Designing a nanobody against a DNA polymerase beta domain protein

The nanobody covers a surface of helices, strands and loops, where aromatic and aliphatic side chains lie among charged ones. This surface belongs to a DNA polymerase beta domain protein from Desulfurobacteriaceae.

Target sequence: MKGADVVRLLREKKDYLRREFGVKELLLFGSFARGDEGEESDVDLVVEFFPEYETFRNYMALKGYLEELLGRPLDLLVKGGIKRHFLTEIEKEALNV

Starting nanobody: QVQLVESGGGSVQAGGSLRLSCAASGTSLGLKDAGWFRQAPGKEREGVAALIPKYGSQYYADSVKGRFTVSLDNAKNTVYLQMNSLKPEDTALYYCAAALRYLDRRSPSQIYWYWGQGTQVTVSA

Predicted structure:
């Protein structure tokens, strides 16, 4: 699975992710965004939820859904839990999905 | 064989502090994800804090944000929860949870979650 395949699949689910999990924004970063992913690479995502959906239960539910959808381990970071400097570094390589 | 053992619970007055520890044994692999959960009597278990060690990314429940800090000592495979400015509503049984990769590379997408037995925190007014 290439980064383009991940982006395509996530974009196909965009309306579902918004409706069921309150996903406002989803960014792909890391090796899949750079195109240097290996067979054992984790998928790295940053999520921003609409405020009423930003709960631990919803975060864990989304994480499980996406891991199942992508068939790979996932690093799912919540935008508000990332220091500004690190978020700026992520955004330099991130793909909006 | 993998075990998570929590410690550091106890009784404290409101405004006090406690530090919970969760030692992971039975594995030499680093933790992929770690978190703390709690359950008060008659309530559902709720998430408190999560840590993604790879990025040092932290996520907190609104009710504890600014008061609790999750951290990891990789050398000891130990997850900590520093709890400051404790309130009576923080009274609960606190559980550590952690995700590890399975050593068998035939299923690289396999993530196994482990849970501790819990440690009691009681905060009196």
């Amino acid at each position: 699975m290439k980064g383009a395949d991940v982006v395509r699949l996530l974009r196909e689910k965009k309306d579902y992710l918004r409706r069921e999990f309150g996903v406002k924004e989803l960014l792909l970063f890391g090796s899949f965004a750079r195109g240097d992913e290996g067979e054992e690479s984790d998928v790295d995502l940053v999520v921003e939820f609409f405020p009423e959906y930003e709960t631990f239960r919803n975060y864990m539910a989304l994480k499980g859904y996406l891991e199942e959808l992508l068939g790979r381990p996932l690093d799912l970071l919540v935008k508000g839990g990332i220091k500004r400097h690190f978020l700026t570094e992520i955004e330099k390589e991130a793909l909006n999905v | 064989q993998v075990q998570l053992v929590e410690s550091g619970g106890g009784s404290v007055q409101a405004g006090g502090s406690l530090r919970l520890s969760c030692a992971a044994s039975g594995t030499s692999l680093g933790l992929k994800d770690a978190g703390w959960f709690r359950q008060a009597p008659g309530k559902e278990r709720e998430g408190v804090a999560a840590l993604i060690p790879k990025y040092g990314s932290q996520y907190y429940a609104d009710s504890v944000k600014g008061r609790f800090t999750v951290s990891l000592d990789n050398a000891k495979n130990t997850v900590y929860l520093q709890m400051n400015s404790l309130k009576p509503e923080d009274t609960a049984l606190y559980y550590c949870a952690a995700a590890l990769r399975y050593l068998d590379r035939r299923s690289p997408s396999q993530i196994y979650w482990y849970w501790g037995q819990g440690t009691q925190v009681t905060v009196s007014a």

Every structure, gain, loss and neutral effect here is computed rather than measured. Numbering is sequential along each chain. Each variant mutates the working design, the best nanobody so far, and is compared with it.

1. Problem: Do K32Y, Y55K, Y59V and P108F improve, impair or maintain binding? Solution: They likely impair it greatly. In the working design, binder Lys32 forms a salt bridge with target Asp75, while binder Tyr55 lies against target Phe29, Leu77 and Phe86 and hydrogen-bonds to Asp44. Removing these partners may explain the loss, but the variant cannot be placed reliably.

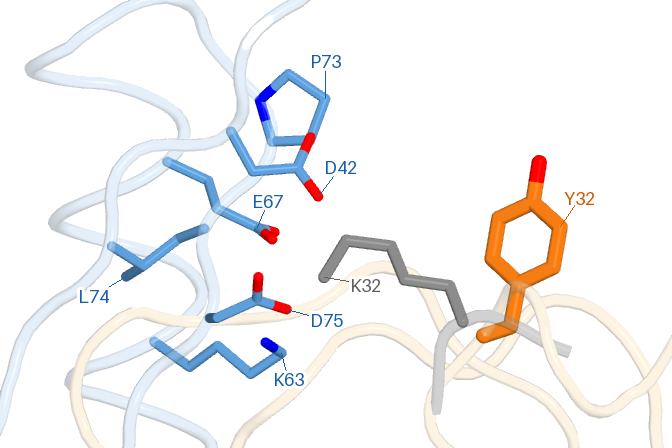
K32Y, overlaid on the earlier pose near target Pro73 and Asp75, with the old side chain gray, the new one orange and target residues blue. The close-ups each come from a single predicted structure, whose polar contacts are dashed; only those that persist from model to model count as bonds in the text.

2. Problem: Could you tell me whether the K32R, R105V variant loses or gains affinity? Solution: It loses predicted affinity. Binder Arg32 pairs with target Glu67 instead of Asp75, and binder Val105 cannot keep arginine's salt bridge to target Glu40. Binder Arg101 also parts from target Asp42, so poorer charge pairing is a plausible cause.

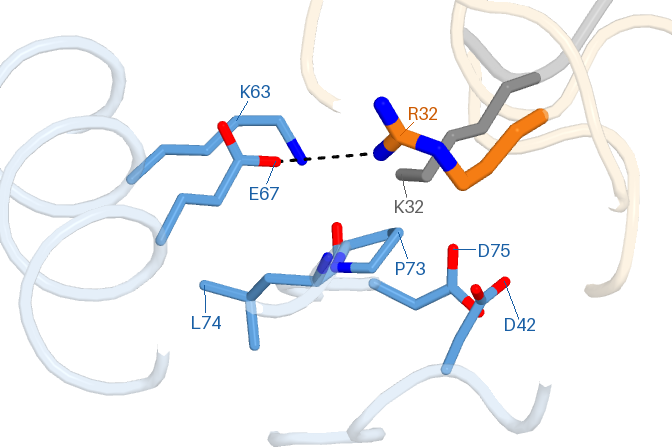
K32R beside target Asp42, Glu67 and Asp75.

3. Problem: Are D33A, S109P and I111S favourable or unfavourable for binding? Solution: Strongly unfavourable, by prediction. The binder gives up Asp33's salt bridge to target Lys63 and Ile111's packing against target Pro73. Its new Pro109 meets target Glu67, apparently too little compensation.

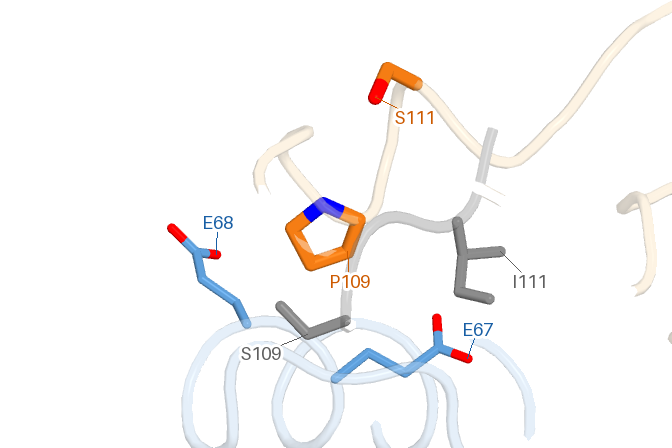
S109P and I111S near target Glu67 and Glu68, with the old binder overlaid on the new pose.

4. Problem: Would you expect K32R, I52Y and Y55F to improve, impair or maintain binding? Solution: They likely impair it severely, and no dependable pose emerges. Binder Phe55 lacks the hydroxyl for bonding to target Asp44, and tyrosine may crowd the place where binder Ile52 meets target Asp75, Leu76 and Leu77. Neither effect is isolated.

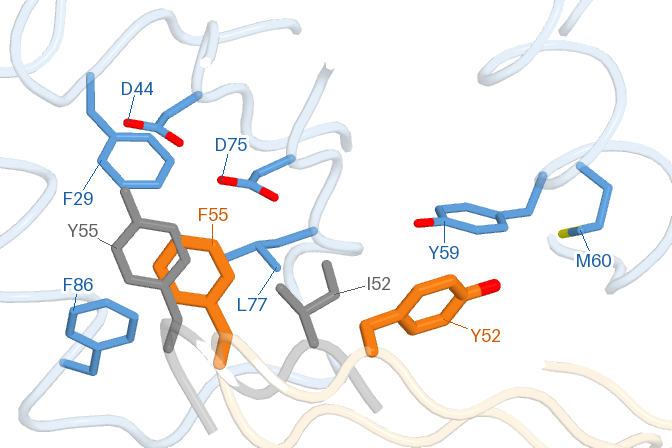
Y55F and I52Y among target Phe29, Asp44, Asp75 and Leu77.

5. Problem: Does the L29F, S107I, S109P variant lose or gain affinity? Solution: Neither, as modelled, so the working design stays. Binder positions 29 and 107 have no lasting target contact before or after. Position 109 merely trades a glancing touch around target Pro73 for one at Glu40.

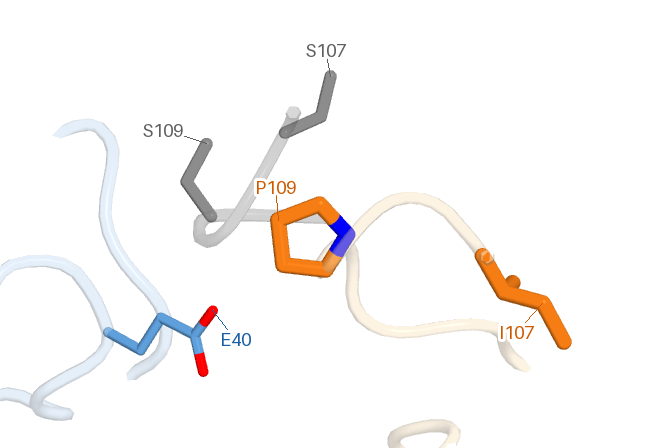
S109P and S107I with target Glu40, the old binder overlaid on the new pose.

6. Problem: Would you call Y55I with S109I favourable or unfavourable? Solution: Very unfavourable in the prediction, with no trustworthy pose. Binder Ser109 only grazes the target, so suspicion falls on position 55, where isoleucine offers neither a ring for target Phe29 and Phe86 nor a hydroxyl for Asp44.

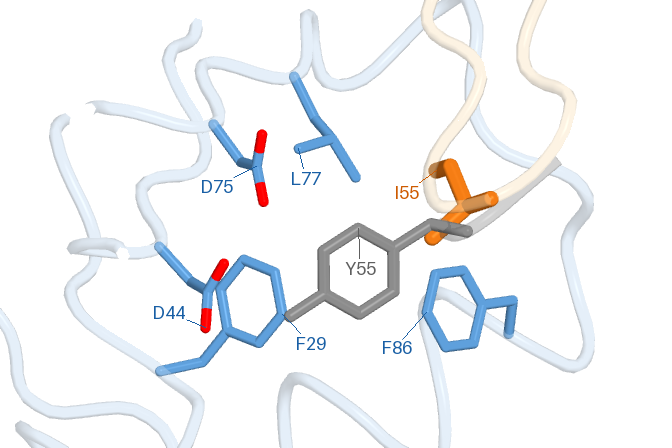
Y55I beside target Phe29, Asp44 and Phe86.

7. Problem: Do A50W, Y59I and S107K improve, impair or maintain binding? Solution: They likely improve it, and all enter the working design. Binder Trp50 offers target Phe56 a much broader surface than alanine does. Binder Ile59 keeps the packing against target Phe56, Tyr59 and Val78 but leaves Glu54, while binder Lys107 makes no stable contact. Better hydrophobic fit may outweigh the salt bridges lost to target Arg57 and Asp44.

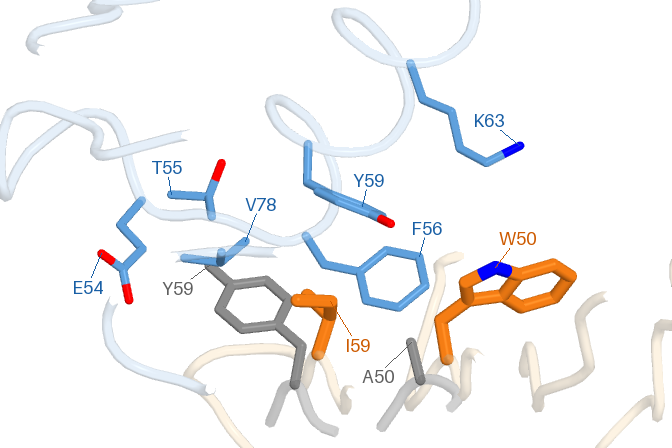
Y59I and A50W around target Phe56, Tyr59 and Val78.

8. Problem: Can you tell me whether K32R with S109P loses or gains affinity? Solution: It loses computed affinity. Binder Arg32 keeps lysine's salt bridge to target Asp75 and adds one to Glu67, while binder position 109 moves from target Glu40 to Pro73. These contacts do not explain the decline.

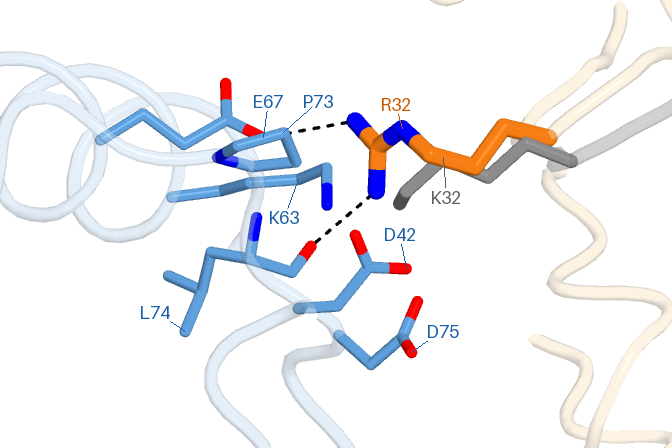
K32R with target Glu67, Pro73 and Asp75.

9. Problem: Are S57N, I59L, P108L and S109L favourable or unfavourable? Solution: Unfavourable, as predicted here. Binder Asn57 adds hydrogen bonds to the target backbone at Val78 and Gly81, but binder Leu59 loses the packing against Val78, and binder Leu109 exchanges target Glu40 for Pro73. The new bonds may not repay the cost of stripping water from an amide.

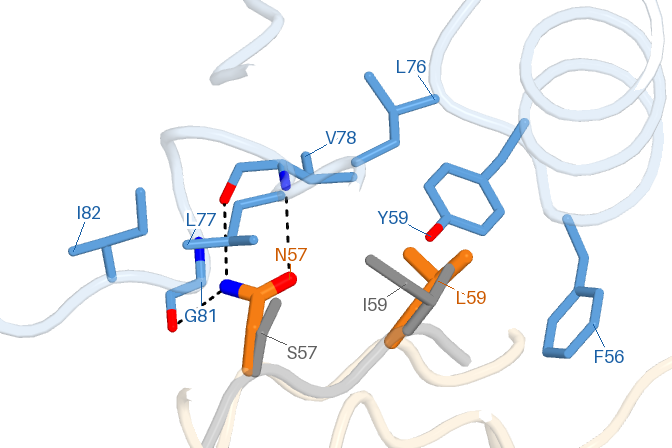
S57N and I59L near target Phe56, Leu77, Val78 and Gly81.

10. Problem: Will S57I and A99E improve, impair or maintain binding? Solution: They likely improve it, and both join the working design. Binder Ile57 gives target Leu77 a more hydrophobic neighbour than serine. Binder Glu99 reaches target Lys63 with a salt bridge unavailable to alanine, despite the like charge of nearby Glu67. The binder's Trp50 also settles against that lysine, and its Glu44 regains target Arg57. Either mutation, or both, may be responsible.

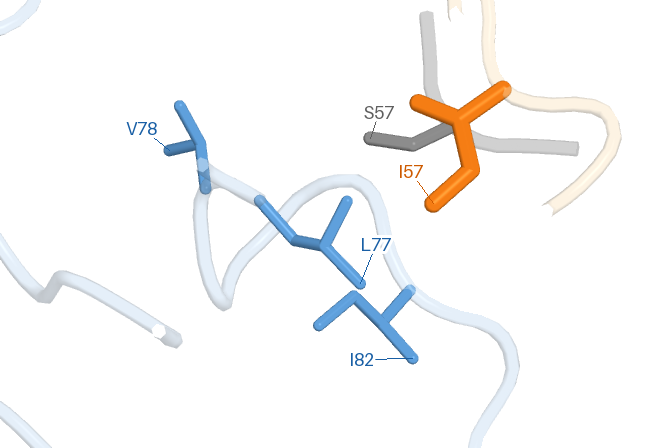
S57I beside target Leu77, Val78 and Ile82.

11. Problem: Does the Y55R, R101T, S109K variant lose or gain affinity? Solution: It loses a great deal of predicted affinity, and its placement is uncertain. Arginine at binder position 55 could in principle pair with the target's aspartates, but probably cannot replace tyrosine's ring packing. Binder Thr101 also lacks the charge that pairs Arg101 with target Asp42.

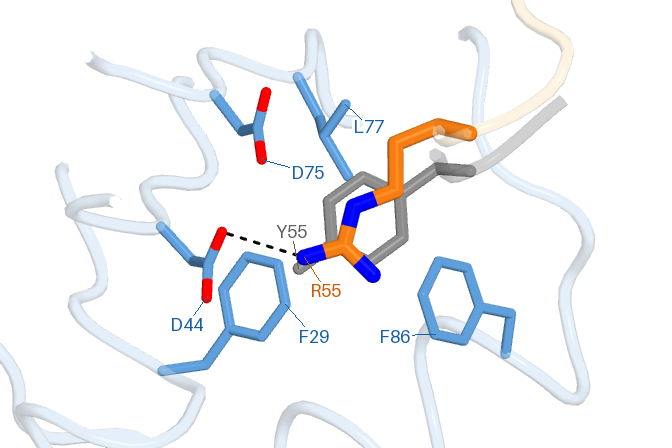
Y55R among target Phe29, Asp44, Asp75 and Phe86.

12. Problem: Are I52M, R105N, S109E and I111F favourable or unfavourable? Solution: Markedly unfavourable, as computed. Binder Met52 extends isoleucine's contact with target Leu77 to Asp75 and Leu76, and binder Phe111 spreads from target Pro73 to Glu67 and Arg72. Binder Trp50 leaves target Lys63, but the contacts hardly account for so large a fall.

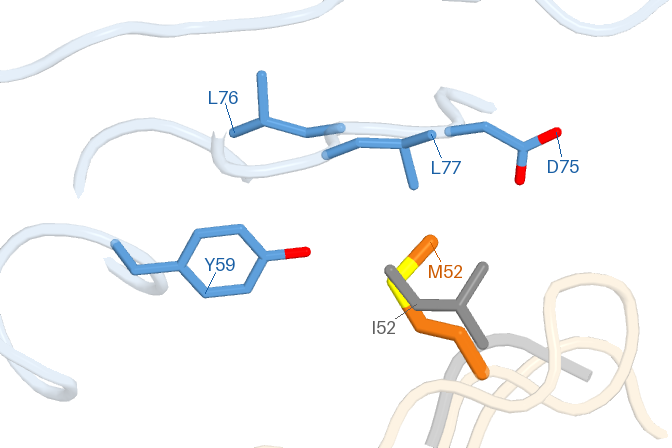
I52M along target Asp75, Leu76 and Leu77.

13. Problem: Do you estimate that K32G and E99Q improve, impair or maintain binding? Solution: They likely impair it. Binder Gly32 surrenders lysine's contacts with target Pro73, Leu74 and Asp75, although binder Arg101 partly fills in. Binder Gln99 hydrogen-bonds to target Lys63 and Glu67 but has no charge, so the missing salt bridges may be the cost.

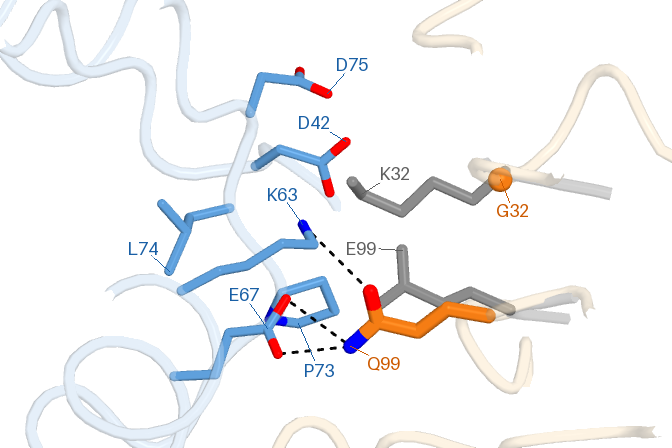
K32G and E99Q with target Lys63, Glu67 and Asp75.

14. Problem: Would you tell me whether D33E with E99D loses or gains affinity? Solution: Modelled affinity drops sharply. Binder Glu33 retains aspartate's salt bridge to target Lys63, whereas the shorter binder Asp99 loses its own yet stays near target Glu67. Repulsion apparently remains without the attraction, suggesting that reach matters even when charge is conserved.

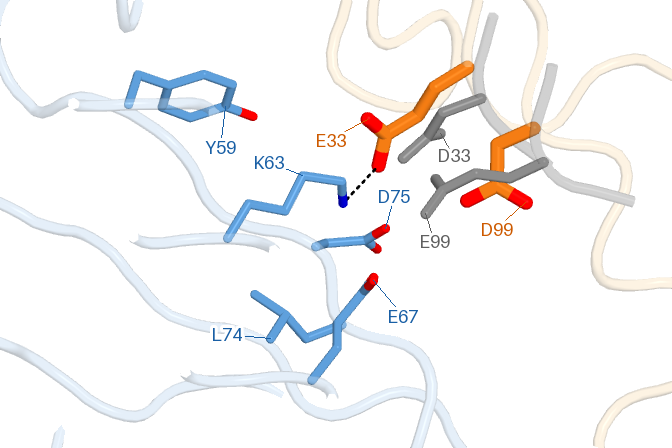
D33E and E99D near target Lys63, Glu67 and Asp75.

15. Problem: Is W50L with Y55G favourable or unfavourable? Solution: It is predicted to be unfavourable, and the pose shifts. Binder Leu50 touches target Phe56 and Tyr59 but lacks tryptophan's reach to Met60 and Lys63. Of binder Tyr55's contacts, glycine keeps only a brush with target Phe86. Lost aromatic surface is the probable cause.

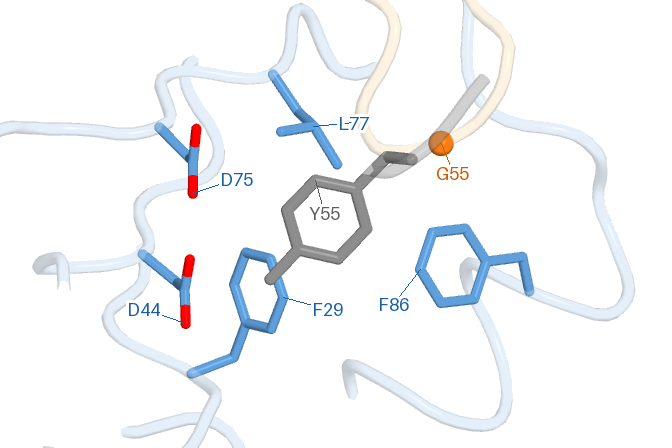
Y55G beside target Phe29, Asp44 and Phe86.

16. Problem: Do W50A, R105V and I111S improve, impair or maintain binding? Solution: They likely impair it heavily, leaving no credible pose. The binder sheds the ring that covers target Phe56, Met60 and Lys63, along with the isoleucine against target Pro73. These losses probably outweigh that of binder Arg105, which only skims target Glu40.

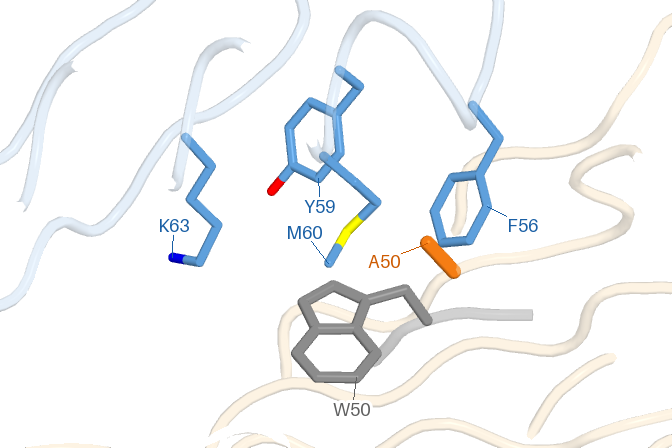
W50A with target Phe56, Met60 and Lys63.

17. Problem: Does the L29F, I52V, R106P, Q110H variant lose or gain affinity? Solution: It gains predicted affinity and becomes the working design. Binder Val52 gives up isoleucine's packing against target Leu77, and the other mutated positions have no persistent target contact. The binder's Trp50, Ile57 and Pro108 now meet target Tyr59, Ile82 and Glu40 respectively, although its Asp33 and Trp50 leave target Lys63. A smaller residue 52 may let its neighbours settle closer, but altered loop shape could also contribute.

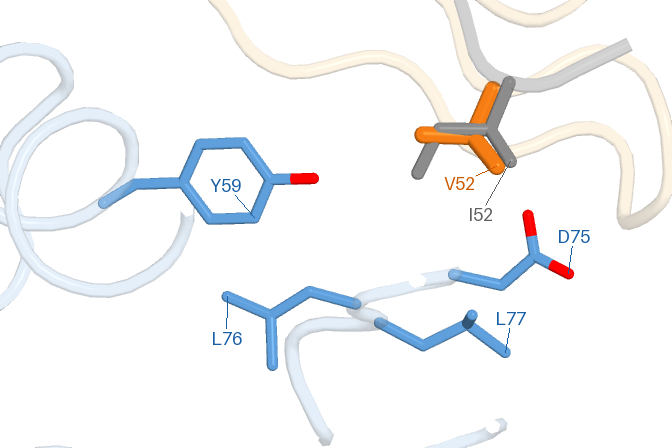
I52V near target Tyr59, Asp75, Leu76 and Leu77.

The best design overall carries L29F, A50W, I52V, S57I, Y59I, A99E, R106P, S107K and Q110H. It is predicted to be far better than the start, with a confidently modelled interface.

Final nanobody: QVQLVESGGGSVQAGGSLRLSCAASGTSFGLKDAGWFRQAPGKEREGVAWLVPKYGIQIYADSVKGRFTVSLDNAKNTVYLQMNSLKPEDTALYYCAAELRYLDRPKPSHIYWYWGQGTQVTVSA

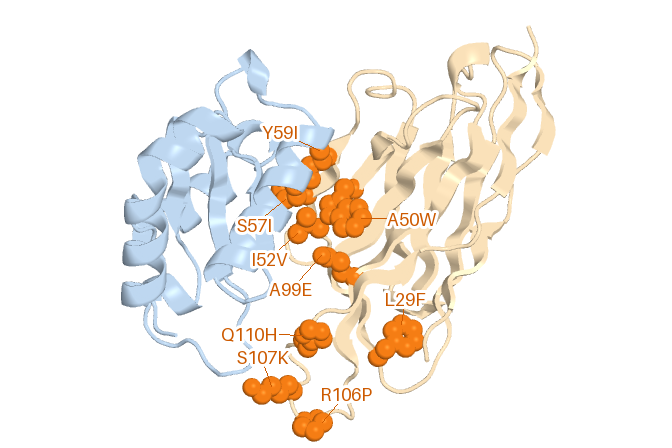
The final complex, with the target pale blue, the binder pale orange and side chains that differ from the start as orange spheres.

What does this target want from a binder? Since mutations always come in groups here, the answer for each position is an inference. The predictions favour a hydrophobic centre, with binder Trp50 over target Phe56, Tyr59 and Met60, supported by binder Phe37, Ile59 and Trp113. They also favour branched aliphatic side chains, with binder Ile57 against target Leu77 and Ile82, and binder Ile111 against target Pro73. Binder Tyr55 supplies both a ring for target Phe29 and Phe86 and a hydroxyl for Asp44, and every variant replacing it fares worse.

Around that centre, the predictions favour complementary charges of suitable length: binder Lys32 for target Asp75, binder Glu99 for target Lys63, and binder Arg101 for target Asp42. They argue against arginine at binder position 32, longer or bulkier side chains at 52, and shrinking Trp50 or Glu99. Added contacts alone do not ensure better predicted binding.